# Side-chain chemistry at the interface between a minibinder and FliS

The site on FliS, a bacterial flagellar secretion chaperone, mixes aliphatic and aromatic patches with charged side chains across several helices. A binder has to cover the nonpolar surface without burying charges or backbone groups that lack a partner.

FliS sequence: MNAYTKNARAAYVKKDLENLSREEIVVKLYEALRIRLQAAIEEINDGNIARKAEHLSRGLAIVLELQASLDMEQGGEIAVNLNSLYNYLVSDLVTANLKNDTQKIVEALKVVEPLLEAWTEIARGKKSEARPEGENVEYVASSSQPDLTAINY

Starting minibinder, 65 residues: MSSFEEAKSFYKKSSDLRRAFLRAYEAGGSAESLAGLIVDASKAAEILENYEEFLEFLERLEEEE

All structures and outcomes here are computational predictions, and none has been checked by experiment.

In the starting model, binder helix 1 lays F10, L17 and F21 along a target surface that includes I78, L82, L85 and Y88. Helix 2 and the following loop lie by target W119, S69 and D71, while helix 3 reaches target L29, I35 and I62. Each step makes paired swaps in the binder and is compared with the template, the best design so far.

## Helix 2 and its flanking helices

Step 1, L22E+E52F, leaves predicted binding essentially unchanged. In helix 1, position 22 gives up its contact with target E121, while in helix 3, F52 reaches target V13 from a previously unengaged position. The two changes may offset each other, or both may matter little. The starting design remains the template.

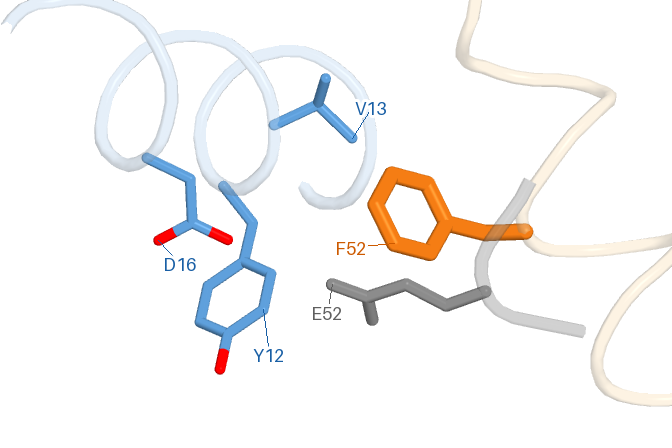
E52F beside target Y12, V13 and D16, with the old side chain gray, the new one orange and target residues blue. Throughout, dashed lines are the polar contacts of just the one model drawn; the text follows the consensus of the predictions, so the two can differ.

Step 2, S33E+L37I, greatly increases predicted affinity. In helix 2, L37 lies against target V26, S69 and W119, whereas I37 meets G75 and A79 and forms a main-chain hydrogen bond with D71. Binder E33 finds no lasting partner. The branched isoleucine may favor the new seating that the binder adopts, although neither swap is tested alone. Both enter the template.

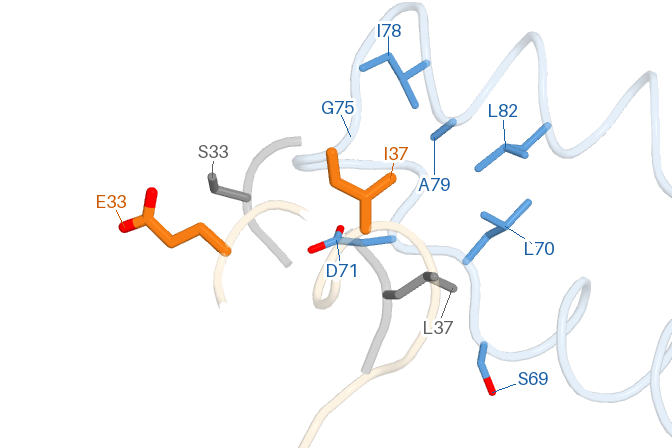
S33E+L37I with target S69, D71, G75 and A79.

With A31N+A44L in step 3, predicted binding is much weaker. In the template, binder A31 rests against target E23 and binder A44 grazes target I25. Larger side chains may crowd these positions, but the variant cannot be placed reliably on FliS, so its contacts offer no explanation. The pair is dropped.

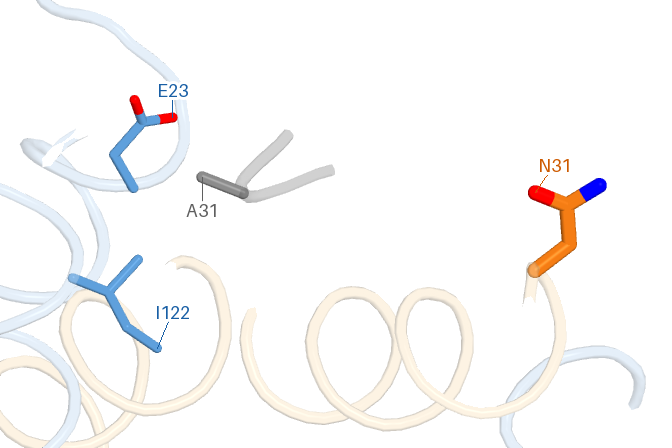
A31N, overlaid on the template's pose, near target E23 and I122.

## Helix 3 and the connecting loops

Step 4, F54D+F57W, is predicted to be severely damaging. D54 exchanges a nonpolar contact with target A32 for a salt bridge with R36, and position 57 moves from target I35 and R36 to A39, E43 and H55. The binder resettles, and its A35 loses target R22 and W119. The new ion pair apparently cannot repay the lost packing, and the template stands.

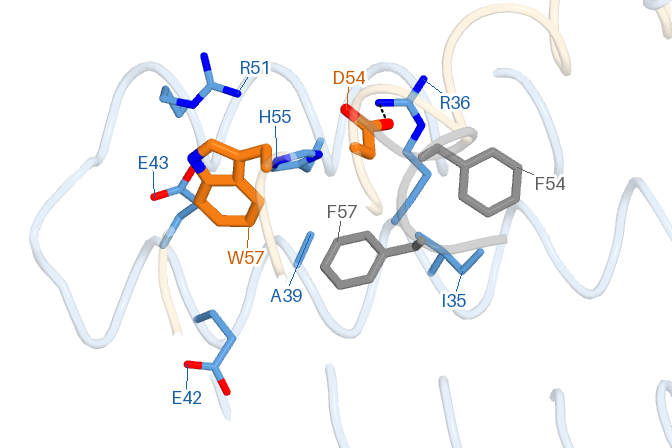
F54D+F57W among target I35, R36, A39, E43 and H55.

In step 5, I38M+E62R sharply decreases predicted affinity. Loop residue I38 covers target V26 and W119, but in the repositioned binder M38 offers only a backbone hydrogen bond to target S69. Binder position 62 has no persistent partner with either charge, which points to the lost hydrophobic contact as the likelier cause. Neither swap is kept.

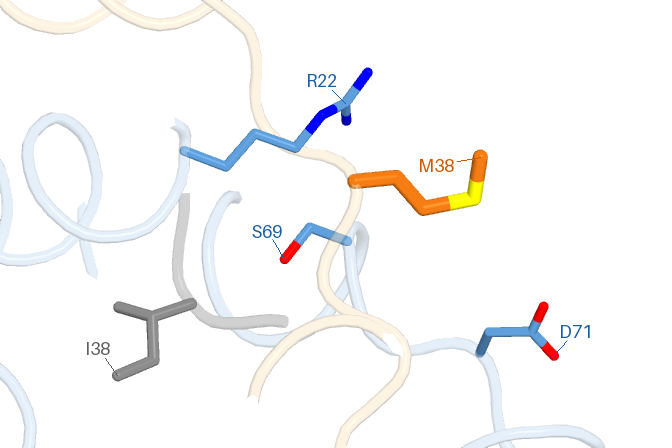
I38M near target R22, S69 and D71.

Step 6, I38A+E56D, greatly reduces predicted binding. Like methionine, A38 bonds to the backbone of target S69 and leaves V26 and W119. In helix 3, the shorter D56 loses the salt bridge that E56 makes with target R9. Either loss could contribute, and the template is retained.

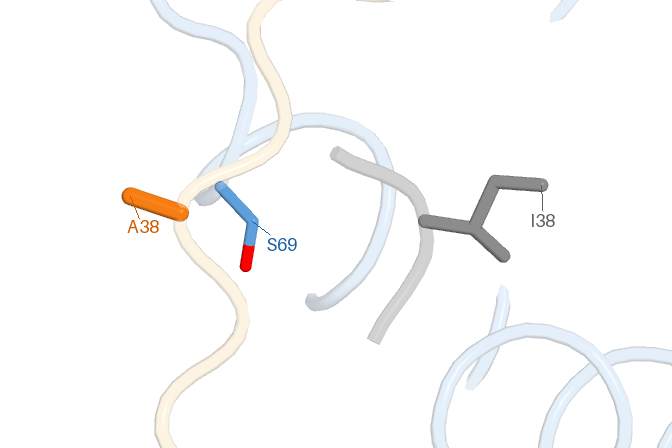
I38A beside target S69.

Step 7, G29F+Y51F, improves predicted binding. In the first loop, glycine only brushes target K127, whereas F29 rests on I151. In helix 3, Y51 has no stable contact, but F51 nestles among target Y12, A32, I35 and R36. Removing the hydroxyl plausibly makes the ring easier to bury, though the two swaps share the credit. This design becomes the template.

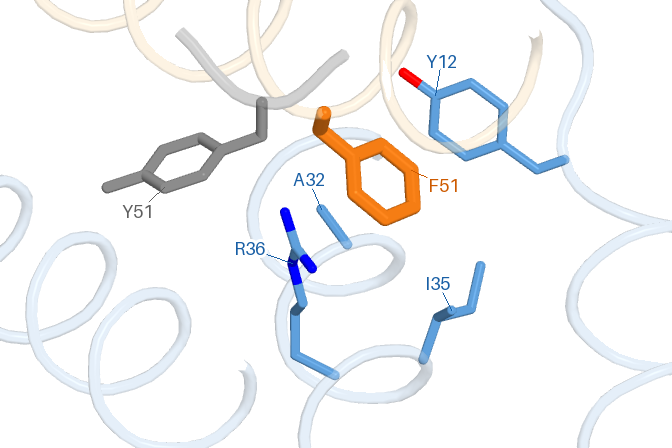
Y51F with target Y12, A32, I35 and R36.

For E6S+N50R in step 8, predicted affinity decreases. Shortening binder residue 6 removes most of its contact with target Y88. R50 forms a salt bridge with target E65, where N50 only skims R58, but the binder moves and its I38 and V39 lose target L82 and V26, respectively. The added charge pair seems not to compensate, and both swaps are discarded.

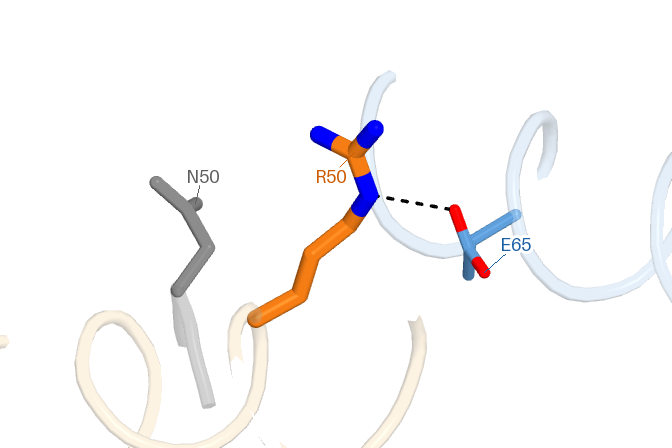
N50R beside target E65.

Step 9, A44L+F51P, weakens predicted binding. Binder A44 sits against target L29, whereas L44 merely brushes R22 and I25. P51 touches target K14 and abandons the pocket that holds the phenylalanine ring. Proline also lacks a backbone amide hydrogen and may distort helix 3, consistent with the altered binding position. The template stays.

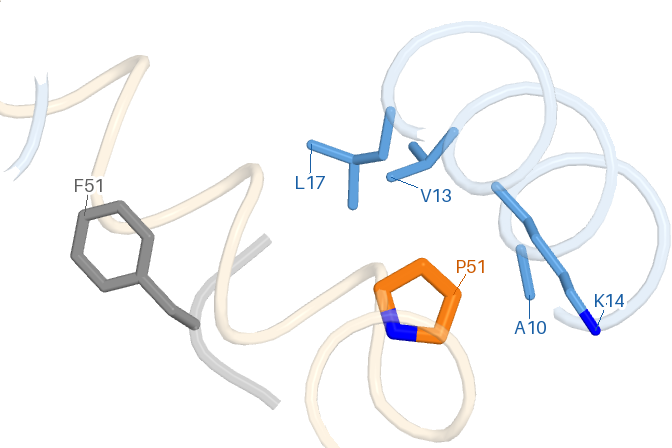
F51P near target A10, V13, K14 and L17.

In step 10, V39K+L55Y causes a large drop in predicted affinity. Binder residue 39 leaves target I25 and V26 to lie against D71 and hydrogen bond with the S69 backbone. Residue 55 leaves target Y12 and K14 for R9. Two sets of aliphatic contacts thus disappear together, and their effects cannot be separated. The pair is not adopted.

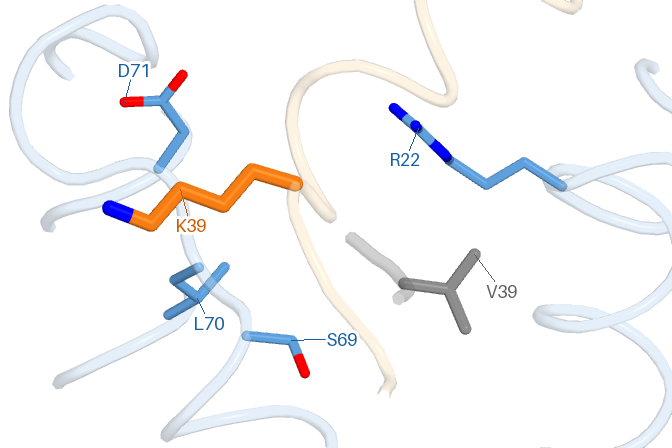
V39K with target R22, S69, L70 and D71.

## The helical faces and their rims

Step 11, A31N+E52W, is predicted to be highly damaging. N31 adds a hydrogen bond to target E23 and touches I122, while binder A35 loses target E23. W52 trades contacts with target Y12 and K14, including a hydrogen bond to Y12, for V13. Both designs carrying A31N fare badly, suggesting limited room at position 31, but neither isolates it. The template is kept.

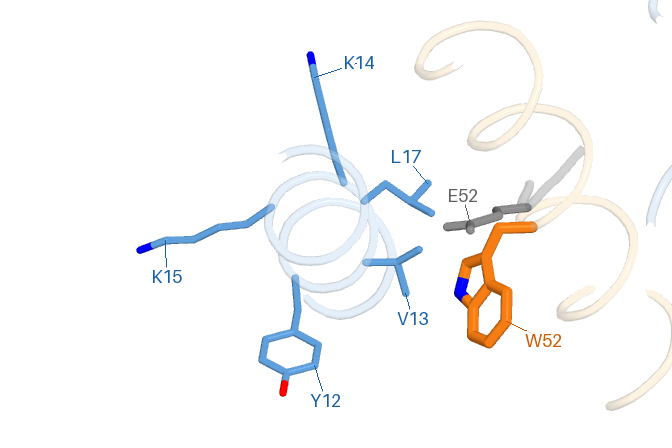
E52W beside target Y12, V13 and K14.

With L34W+L58R in step 12, predicted binding is greatly reduced. W34 keeps the leucine's contact with target W119 and adds I78, but the binder is displaced. R58 loses the contact that L58 makes with target R9. Excess bulk in helix 2 and repulsion between the arginines are both plausible causes. Neither swap goes forward.

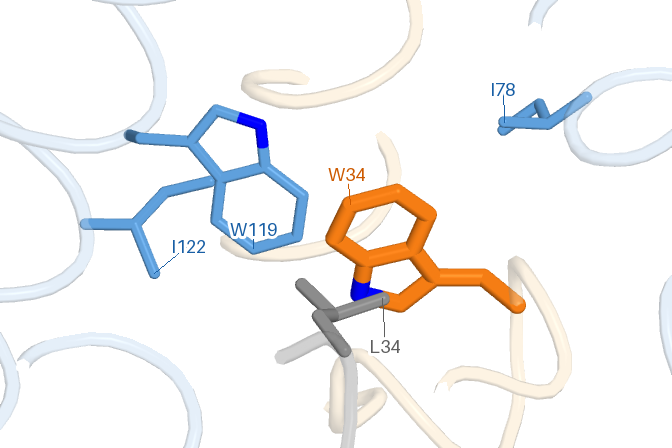
L34W with target I78, W119 and I122.

Step 13, L22Y+A41Q, is predicted to be tolerated, with no clear gain. Y22 turns from target A118, E121 and I122 toward S128 and A130. Q41 replaces a marginally engaged loop alanine, touching target I25 and hydrogen bonding to the L20 backbone. As in step 1, binder position 22 appears permissive. The template does not change.

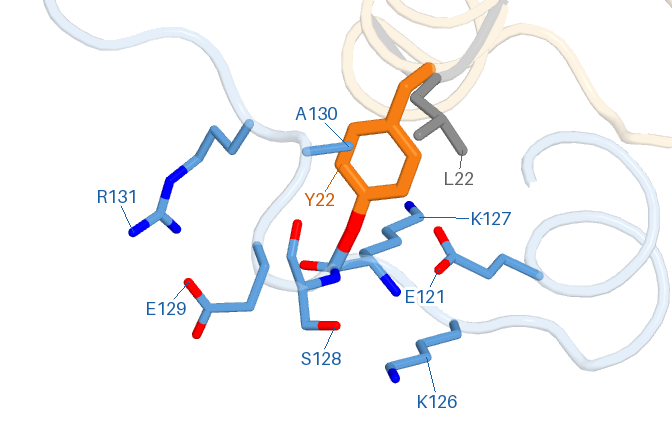
L22Y near target E121, K127, S128 and A130.

In step 14, K43Y+L48I lowers predicted affinity. Y43 leaves the acidic target residue E65 for A68 and S69. I48 retains target L17 and adds E18, but loses K28 and L29 as the binder moves. A positive charge near E65 and the shape of leucine may each suit this part of helix 3 better. The pair is set aside.

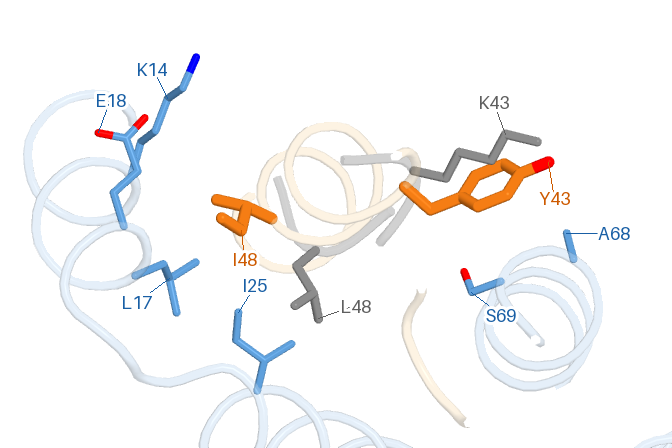
K43Y+L48I with target L17, E18, A68 and S69.

## The central loop and its neighboring helices

Step 15, I38F+V39K, strengthens predicted binding. F38 keeps the isoleucine's contacts with target V26 and W119, gives up L82, and extends to L66, S69, L70 and Y86. K39 again leaves target I25 and V26 for S69 and D71, and both new residues hydrogen bond through their backbones to target R22. Because V39K also occurs in the unfavorable step 10, its partner swap evidently matters, and the ring filling a hydrophobic pocket is a plausible source of the gain. Both swaps join the template.

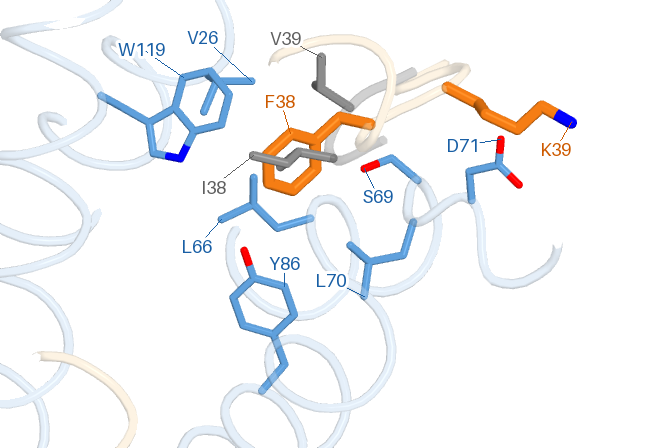
I38F+V39K among target V26, L66, S69, L70, D71, Y86 and W119.

For A7Y+I37N in step 16, predicted affinity falls steeply. In helix 1, Y7 adds target K110 and V111 to the existing contact with E107. N37 loses target I78, A79 and L148, and its backbone hydrogen bond switches from D71 to S69 as the binder reseats. A polar amide is probably a poor match for that aliphatic patch, though the tyrosine may also contribute. The template stands.

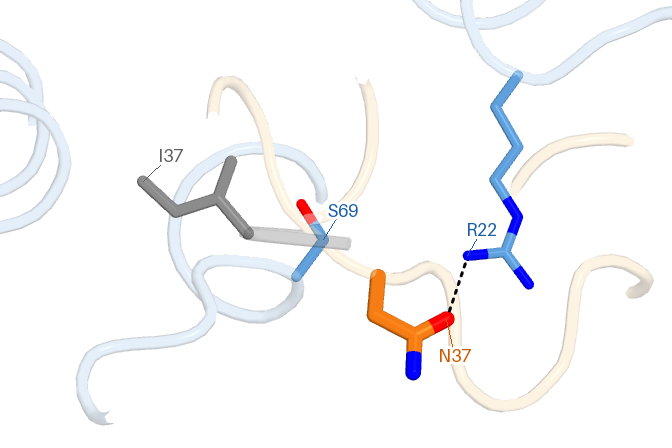
I37N near target R22 and S69.

Step 17, K43R+E49K, has no appreciable effect on predicted binding. R43 preserves both the positive charge and the hydrogen bond from its backbone to target E65. Binder residue 49 only grazes target L17 before and after, which may explain why its charge can be reversed. The swaps are not carried forward.

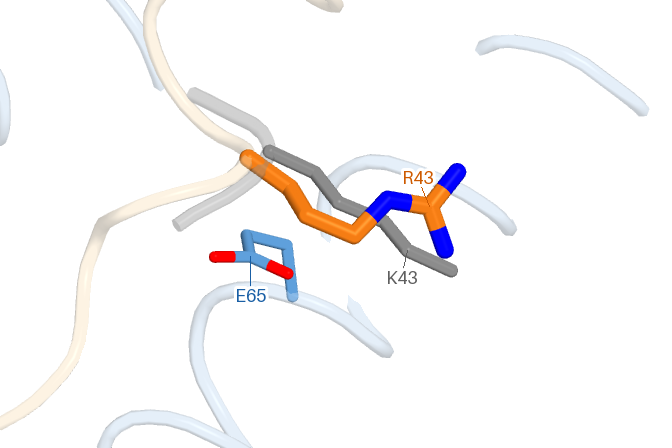
K43R beside target E65.

In step 18, F51L+F54L reduces predicted binding. L51 withdraws from target Y12, A32, I35 and R36, while L54 keeps target R36 and exchanges H55 for I35. Hydrogen bonds from binder N50 and E52 to target R36 and Y12, respectively, also disappear. Leucine seems to lack the reach and flat surface of the rings, and the template is retained.

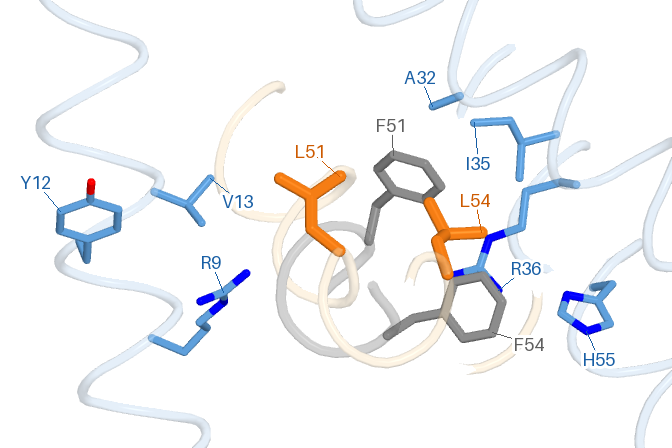
F51L+F54L with target Y12, A32, I35, R36 and H55.

## The whole interface

The best design overall comes from step 15 and carries G29F+S33E+L37I+I38F+V39K+Y51F. Its predicted binding is much stronger than that of the starting design, and its interface is modelled with confidence.

Final sequence: MSSFEEAKSFYKKSSDLRRAFLRAYEAGFSAEELAGIFKDASKAAEILENFEEFLEFLERLEEEE

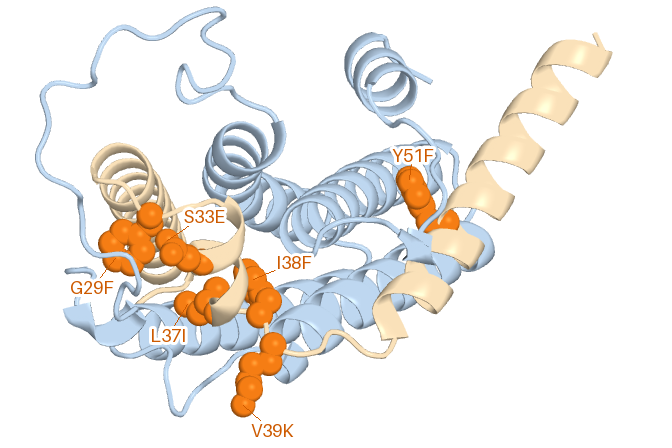
The final complex, with FliS pale blue, the binder pale orange and side chains that differ from the start as orange spheres.

The predictions favor well-fitted hydrophobic anchors, although each preference is inferred from paired swaps. At the center, these are binder I37 against target I78 and A79, and F38 in the pocket lined by target V26, L66, Y86 and W119, supported by backbone hydrogen bonds to target R22, S69 and D71. Helix 3 does best with phenylalanines at 51 and 54 around target R36, leucine at 48 and a basic residue at 43. Binder F29 adds contact with target I151, while F10, L17 and F21 form the nonpolar face of binder helix 1 but are never varied.

Binder positions 22, 41 and 49 appear to accept change. The predictions argue against enlarging A31, A44 or L34, placing a polar residue at 37, using alanine or methionine at 38, or removing the rings of helix 3. New salt bridges bring no predicted benefit here when nonpolar packing is lost along with them.